# Designing a minibinder against UPF0311 protein BDK89_2676

An arginine on one of the target's strands stands out at this site, with two acidic binder side chains reaching it in the starting model. The target is UPF0311 protein BDK89_2676 from Actinomycetota, possibly a single domain of it, and the binder is a 63-residue miniprotein. However plausible they look, all structures and binding effects here are computed, not measured.

Target sequence: MELRHLMTIRIAVNPVESFGRFPFGERRLITFDEGTFEGADLRGTLLPGGVDWQLVAPDGTLEIRAHYALRTDRGESIEVVSEGVRAAPPEVLARLAAGEQVDPDEYYFRTHIRLSTDSERLDRLNRVLGVARGERAPGGVAIHVHEVL

Starting binder: NTMSPYQREDLEWLVDRARELAEKIASGEGDATDARLLGNRLYKIEALLEAYAAGDRSDVFQV

Predicted starting complex, target first:
């Protein structure tokens, strides 16, 4: 099974909001209203109103459930649904939480992605599965989206 | 008493991005969306500096 880079999404996030402890972990909300994306056939910006409804498990594993929209520089709209995990050894998670620089290879940040659009040019994206590697970037995160061939 | 690496990186990034937007607006090339983004970036700078001033060195822009 082969992967092909589709786009890199750079998201500038707002400060995290904690919703307290739920039965299976801490619920928190990340909102974001700006970002950019770029790939071989895609480029543009994020629309406002993106969200990531996260659950922090007792071992610090972060469950990701993000929903947001992209606008291409041609005016095409793409809906993004992204789910996955960020996991690492406790000492790595402690360094991340303390604001220390951590090599992306020290943690597992992986999501699966579904895309939806009414664009005729991009219609193929409605029928693909994406997978992504995420990393901490200035002001938020970078999401390197690959198409599963 | 120094900023954490992420606080320093985020502050520098936010200030640079805010300066770029201010220059775009001053040149007459900006619009209402650019002004809203500038305001949001200034809000984030304030949040980061308030955390720093309170002694909080944690990553408030978590991944």
């Amino acid at each position: 099974m082969e992967l092909r880079h589709l786009m890199t999404i750079r998201i500038a996030v707002n400060p995290v909001e904690s919703f307290g402890r739920f039965p299976f972990g801490e619920r928190r909300l990340i909102t974001f209203d700006e970002g950019t994306f770029e790939g071989a056939d895609l480029r543009g910006t994020l629309l406002p109103g993106g969200v990531d409804w996260q659950l922090v498990a007792p071992d610090g594993t972060l469950e990701i459930r993000a929903h947001y929209a992209l606008r291409t520089d041609r005016g095409e709209s793409i809906e993004v649904v992204s789910e996955g995990v960020r996991a690492a050894p406790p000492e790595v998670l402690a360094r991340l939480a303390a604001g220390e620089q951590v090599d992306p290879d020290e943690y597992y940040f992986r999501t699966h992605i579904r895309l939806s659009t009414d664009s005729e040019r991009l219609d193929r994206l409605n029928r693909v599965l994406g997978v992504a590697r995420g990393e901490r970037a200035p002001g938020g995160v970078a999401i390197h989206v690959h198409e599963v061939l | 008493n120094t900023m954490s690496p992420y606080q320093r990186e985020d502050l520098e990034w936010l200030v640079d991005r805010a300066r770029e937007l201010a220059e775009k607006i001053a040149s007459g090339e900006g619009d209402a969306t650019d002004a809203r983004l500038l305001g949001n970036r200034l809000y984030k700078i304030e949040a980061l500096l308030e955390a720093y001033a309170a002694g909080d060195r944690s990553d408030v822009f978590q991944v």

That arginine is the target's Arg136, paired with binder Asp10 and Asp59. The binder's first helix runs past target Gly99 and Pro138, its second helix faces target Asn14 and Glu34, and its C-terminal loop extends toward target Arg28 and Arg86. Every swap is made in the binder, and each design is compared with the incumbent, the best design so far.

## Val63 to Leu

Changing Val63 to Leu leaves computed binding about the same. The binder's last residue keeps its backbone hydrogen bond to target Arg86 and its contact with Val141, but trades packing against Arg136 for Val13 and Ile30. Binder Glu9 also gains a salt bridge to target Arg136. These exchanges appear to balance, and valine stays.

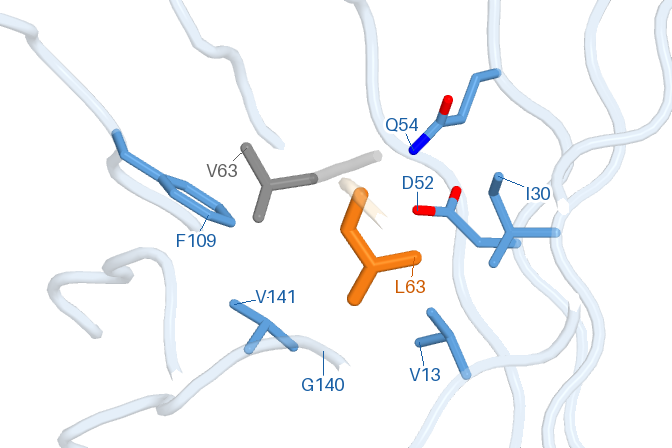
Val63 to Leu beside target Val13, Ile30 and Val141, with the old side chain gray, the new one orange and target residues blue. Throughout, dashed lines are the polar contacts of just the one model drawn; the text goes by what most predictions agree on, which may be fewer bonds.

## Pro5 to His

Pro5 to His makes no real difference to the modelled interaction. In the first helix, proline rests against target Glu100 and Gln101. Histidine keeps the Gln101 contact and, having the amide hydrogen that proline lacks, adds a backbone hydrogen bond to target Gly99. Binder Tyr6 meanwhile loses contact with Gln101, perhaps cancelling the gain. The incumbent stands.

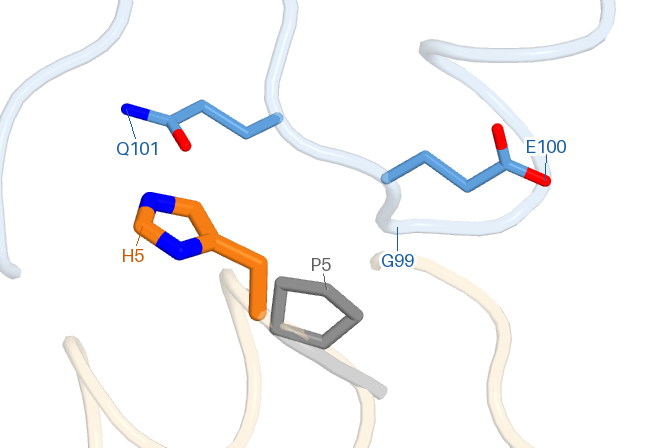
Pro5 to His with target Gly99, Glu100 and Gln101.

## Tyr6 to Glu and Val63 to Thr

With Tyr6 to Glu and Val63 to Thr together, computed binding goes down sharply. Tyrosine had lain across target Leu96, Gly99 to Gln101 and Arg136, while valine touched Arg136 and Val141. The new complex cannot be modelled reliably. Making two packing residues more polar may be the cause, but their effects cannot be separated. Both swaps are dropped.

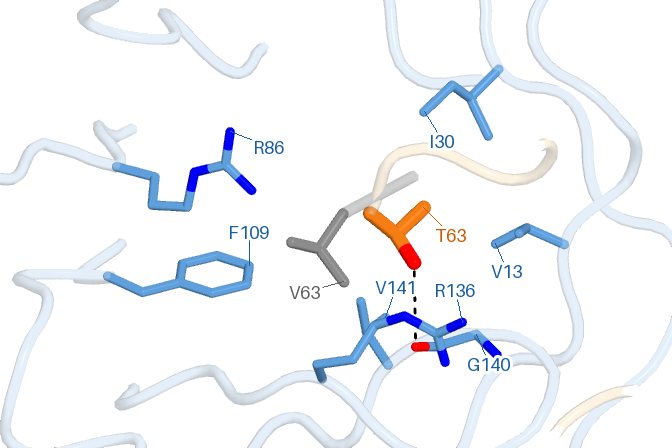
Val63 to Thr with target Val13, Ile30, Arg136 and Val141.

## Ser4 to Ile

Ser4 to Ile is expected to hurt. Serine sits just before the first helix, close against target Gly99, and with isoleucine the binder's placement becomes uncertain. A branched side chain may be too bulky here, and it cannot cap the start of a helix as a serine hydroxyl often does. Serine is kept.

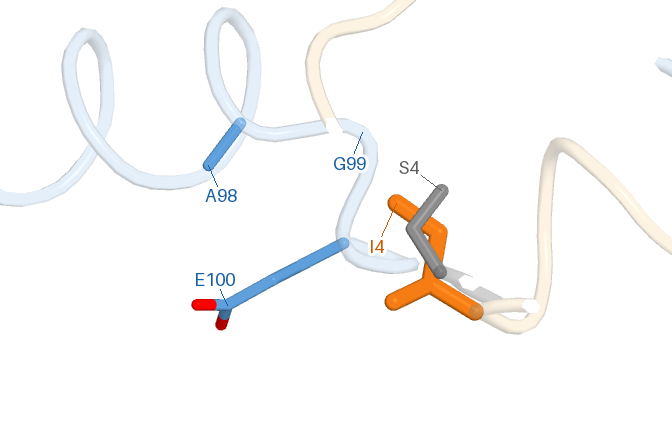
Ser4 to Ile with target Ala98, Gly99 and Glu100.

## Gln62 to Glu

Computed binding holds steady for Gln62 to Glu. In the binder's C-terminal loop, glutamine hydrogen-bonds to target Arg28, whereas glutamate forms a salt bridge with target Arg86. One polar partner replaces another, apparently at equal value, so the incumbent keeps glutamine.

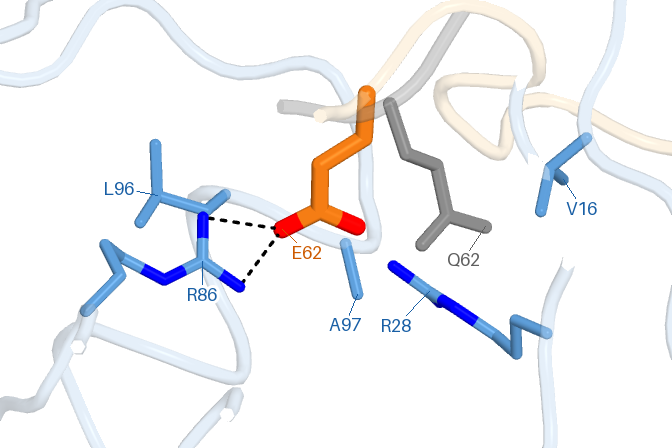
Gln62 to Glu with target Arg28 and Arg86.

## Arg36 to Ala and Lys44 to Ile

Combining Arg36 to Ala with Lys44 to Ile makes the modelled interaction much weaker, and no dependable arrangement emerges. Both lie in the second helix. Arg36 had no lasting target contact, but Lys44 hydrogen-bonded to the backbone of target Val13, lay against Asn14 and paired with Glu34. Isoleucine cannot supply those polar bonds, which makes it the likelier cause, though neither swap is tested alone. Both are discarded.

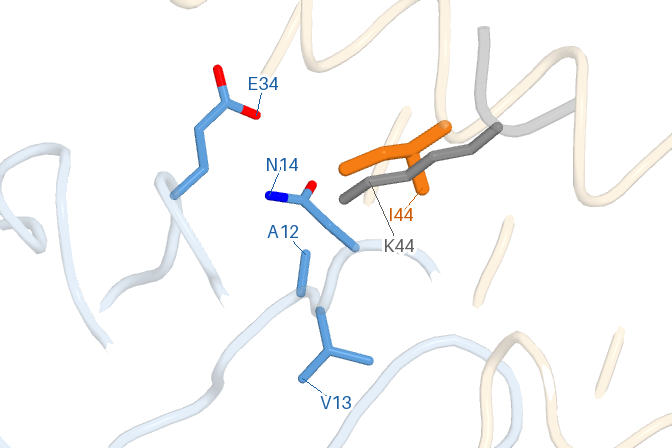
Lys44 to Ile with target Val13, Asn14 and Glu34.

## Ala47 to Asp

Computed binding goes down with Ala47 to Asp. This second-helix position only grazes target Pro15 with either side chain, so the contacts do not explain the loss. A carboxylate may be poorly suited to sitting beside a nonpolar ring, and aspartate also favors helices less than alanine does. The swap is not kept.

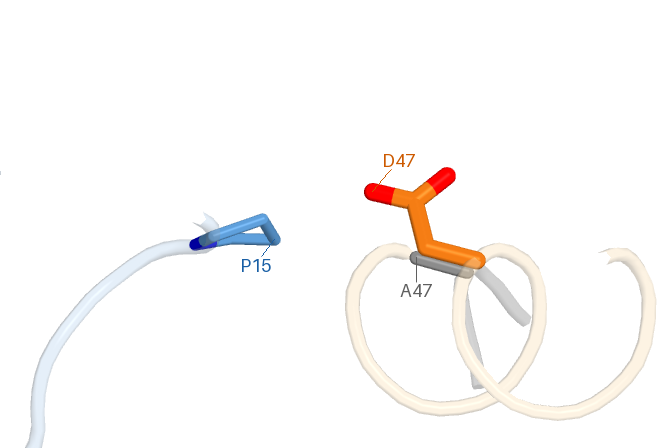
Ala47 to Asp next to target Pro15.

## Glu9 to Pro

Glu9 to Pro is expected to hurt badly. Glutamate lies against target Pro138, and with proline the model no longer settles on a trustworthy complex. Proline inside a helix breaks a backbone hydrogen bond, so it probably distorts the segment that presents binder Asp10 and Trp13 to the target. The incumbent is unchanged.

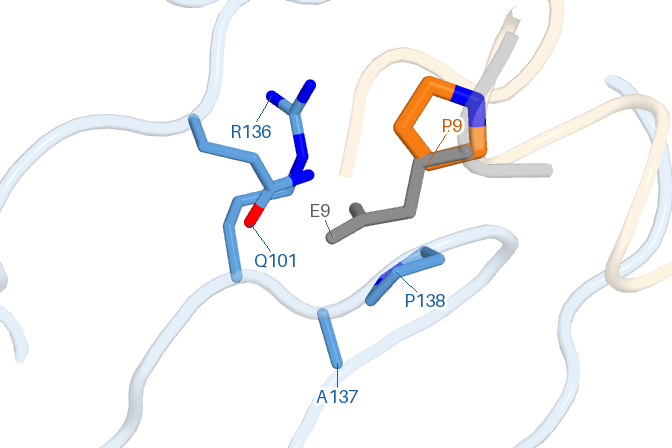
Glu9 to Pro with target Arg136, Ala137 and Pro138.

## Glu9 to Asp and Ser58 to Gly

The pairing of Glu9 to Asp and Ser58 to Gly leaves the modelled interaction level. The shorter acid gives up packing on target Pro138 and hydrogen-bonds to Gln101 instead. In the binder's loop, serine merely brushes target Ala97 and Ala98, and glycine does likewise, adding Gly99. Both positions seem to have some latitude, but neither swap is carried forward.

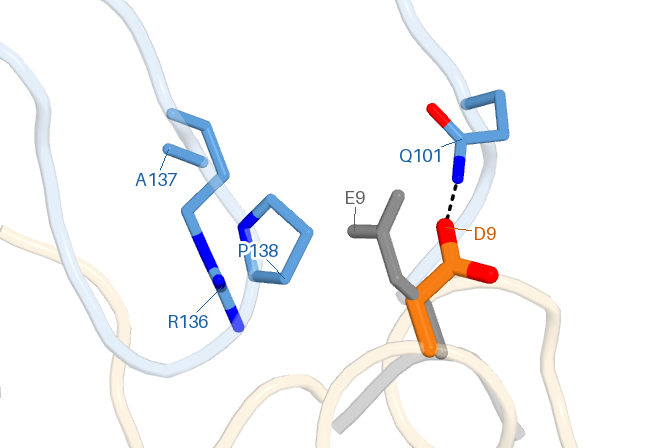
Glu9 to Asp with target Gln101 and Pro138.

## Ser4 to Leu

Ser4 to Leu sends computed binding down. Serine's close fit against target Gly99 gives way to a complex whose geometry is doubtful. Leucine branches farther from the backbone than isoleucine yet fares similarly, suggesting that the trouble is bulk or the missing hydroxyl. Serine remains.

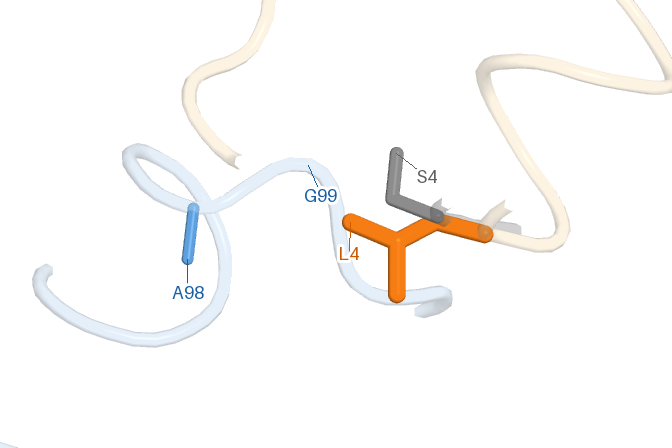
Ser4 to Leu with target Ala98 and Gly99.

## Pro5 to His and Tyr6 to Thr

When Pro5 to His is joined by Tyr6 to Thr, the modelled interaction gets stronger. Histidine keeps proline's contacts with target Glu100 and Gln101 and adds a backbone hydrogen bond to Gly99. Threonine gives up tyrosine's broad packing but retains its backbone bond to Gly99, and its hydroxyl bonds to that glycine's backbone too.

The start of the helix thus seems to gain more from hydrogen bonds to exposed target backbone than from an aromatic ring. Since His5 alone was neutral, the gain appears to need Thr6, although threonine might depend on its new neighbor. This design becomes the incumbent, with both swaps.

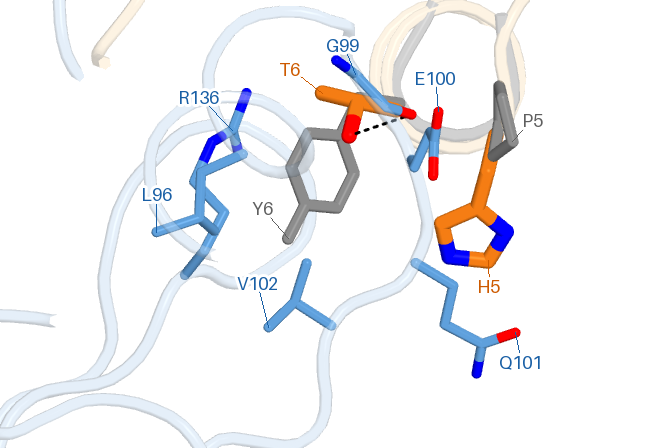
Tyr6 to Thr and Pro5 to His with target Leu96, Gly99, Glu100, Gln101 and Arg136.

## Ala47 to Val

Ala47 to Val is expected to help. Alanine hardly reaches target Pro15, while valine's extra methyl groups settle against the ring. Taken with the loss seen for aspartate, this suggests that the position wants a nonpolar side chain large enough to close the gap. Val47 joins His5 and Thr6 in the incumbent.

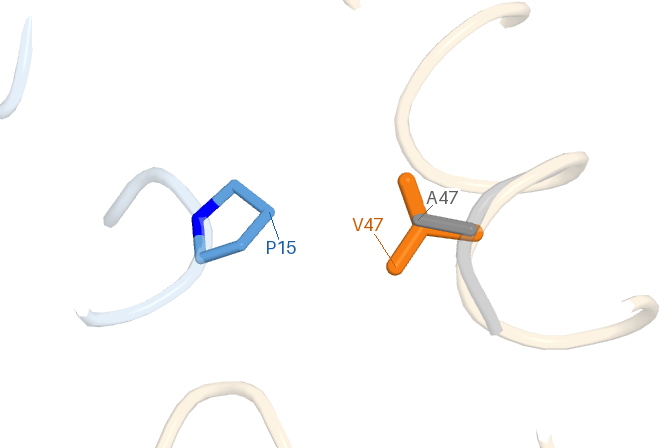
Ala47 to Val next to target Pro15.

## Ser4 to Leu, alongside His5, Thr6 and Val47

On the current incumbent, Ser4 to Leu makes computed binding go down steeply. Leucine only skims target Ala98 and Gly99, where serine sat snugly against Gly99, and binder His5 loses its backbone hydrogen bond to that glycine. The larger residue probably displaces the start of the helix from the target loop. Serine is retained.

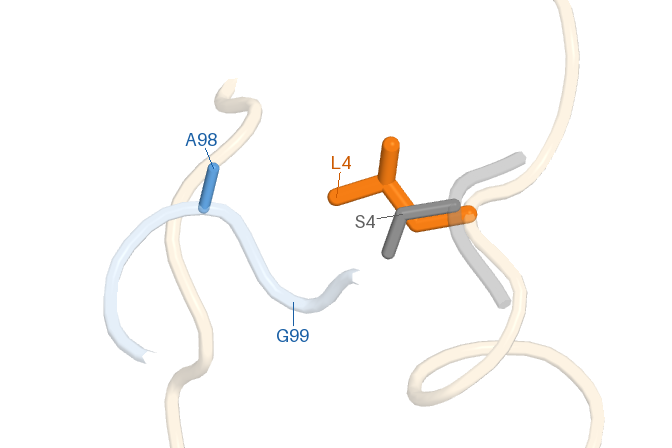
Ser4 to Leu near target Ala98 and Gly99.

## Glu9 to Ala and Asp59 to Ala

The modelled interaction gets far weaker with Glu9 to Ala plus Asp59 to Ala. Ala9 scarcely reaches target Pro138. Ala59 keeps the backbone hydrogen bond to target Ala97 but loses the salt bridge to Arg136. Binder His5 also loses its bond to target Gly99 and binder Phe61 its contact with target Asn14, while binder Val63 picks up target Phe109. The missing salt bridge is a plausible cause, but the swaps are not tested separately. Neither is kept.

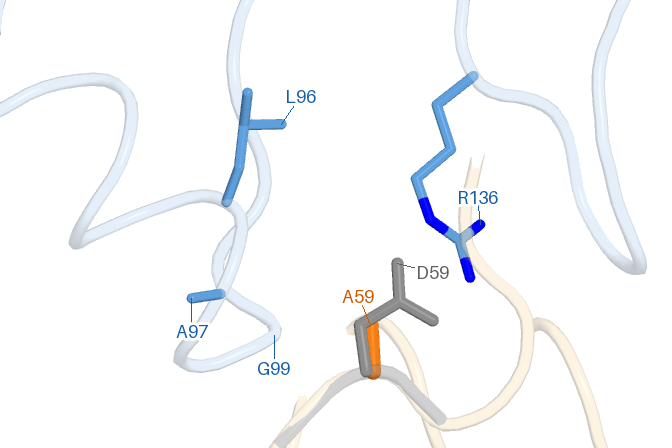
Asp59 to Ala with target Ala97 and Arg136.

## Asp10 to Thr

For Asp10 to Thr, computed binding goes down by a wide margin. Threonine preserves this first-helix position's hydrogen bond to the backbone of target Gly139 but cannot form the salt bridge with Arg136. Binder Asp59 also loses its bonds to target Arg136 and Ala97, and a new contact between binder Phe61 and target Gly139 does not compensate. Asp10 may hold the arginine in place for Asp59, so that one lost charge loosens both helix and loop. Aspartate stays.

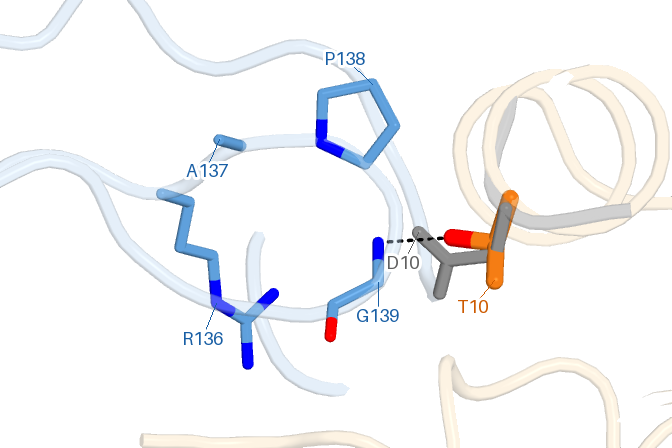
Asp10 to Thr with target Arg136, Pro138 and Gly139.

## Arg41 to Lys

With Arg41 to Lys, the modelled interaction gets stronger. From the second helix, arginine pairs with target Glu34 alone, whereas lysine reaches both Asp33 and Glu34. Binder Arg17 gains a salt bridge to Glu34 as well, and binder Lys44 exchanges its contacts with target Asn14 for packing on Pro15. The more compact charged group seems to let the binder engage this acidic patch more fully. Lys41 enters the incumbent.

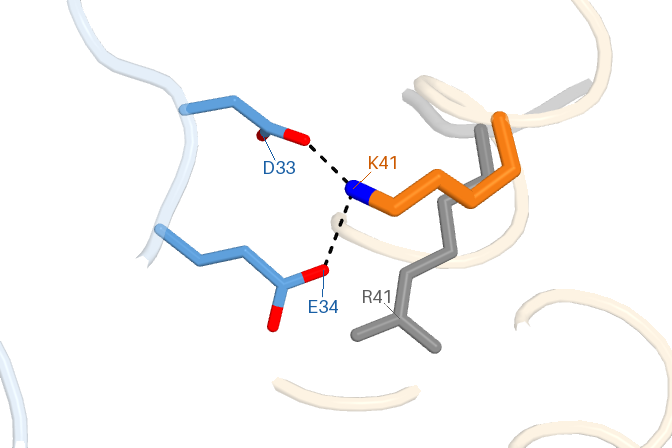
Arg41 to Lys with target Asp33 and Glu34.

## Arg57 to Gln

Arg57 to Gln has no appreciable effect on computed binding. Either side chain at this loop position makes only glancing contact with target Ala98 and Gly99, so the charge seems to matter little. Binder Lys44 loses its packing on target Pro15 without evident cost. The incumbent keeps arginine.

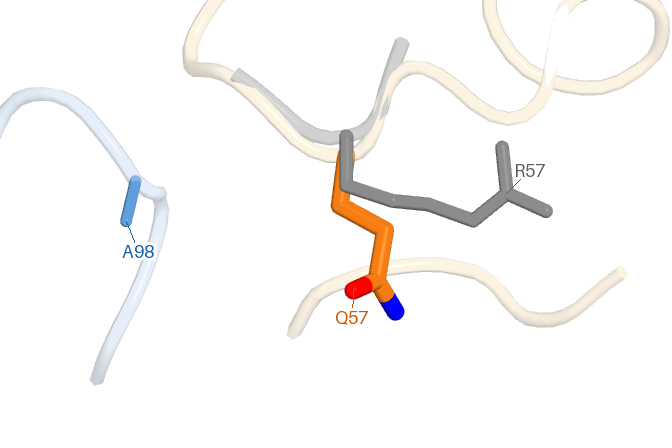
Arg57 to Gln near target Ala98.

## Pro5 to His, Tyr6 to Thr, Arg41 to Lys and Ala47 to Val

The best design overall carries these four swaps. Its computed binding is far above that of the start, and its interface is modelled with confidence.

Final binder: NTMSHTQREDLEWLVDRARELAEKIASGEGDATDARLLGNKLYKIEVLLEAYAAGDRSDVFQV

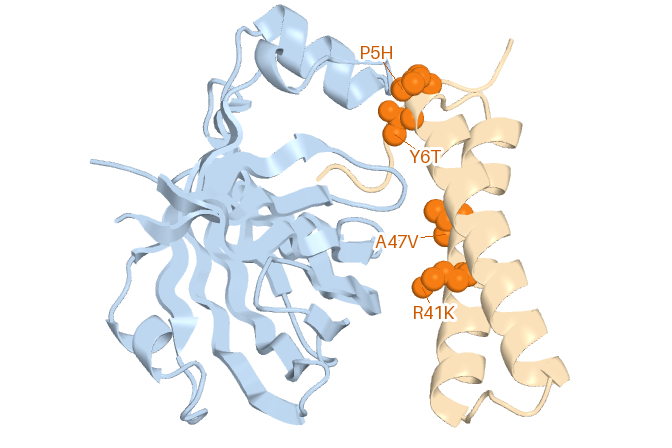
The whole final complex, with the target pale blue, the binder pale orange and the side chains that differ from the start as orange spheres.

## What this target wants from a binder

The predictions favor acidic side chains at binder positions 10 and 59 around target Arg136, with the clearest evidence for Asp10. At target Gly99 they favor a small serine at position 4, followed by His5 and Thr6 hydrogen-bonding to the glycine's backbone.

Target Asp33 and Glu34 suit positive partners, here binder Arg17, Lys41 and Lys44, with lysine preferred to arginine at 41. Target Pro15 suits nonpolar packing from binder Val47, alongside Tyr43 and Phe61. Binder Trp13 covers target Ala12, Pro138 and Gly139, though it, Arg17, Tyr43 and Phe61 are never varied. Position 63 accepts valine or leucine, 62 glutamine or glutamate, and 57 arginine or glutamine.

The models argue against bulky hydrophobic residues at position 4, proline at 9, loss of the charge at 10 and aspartate at 47. Removing Lys44 or Asp59, or combining Glu6 with Thr63, also looks risky, though that evidence comes only from paired swaps.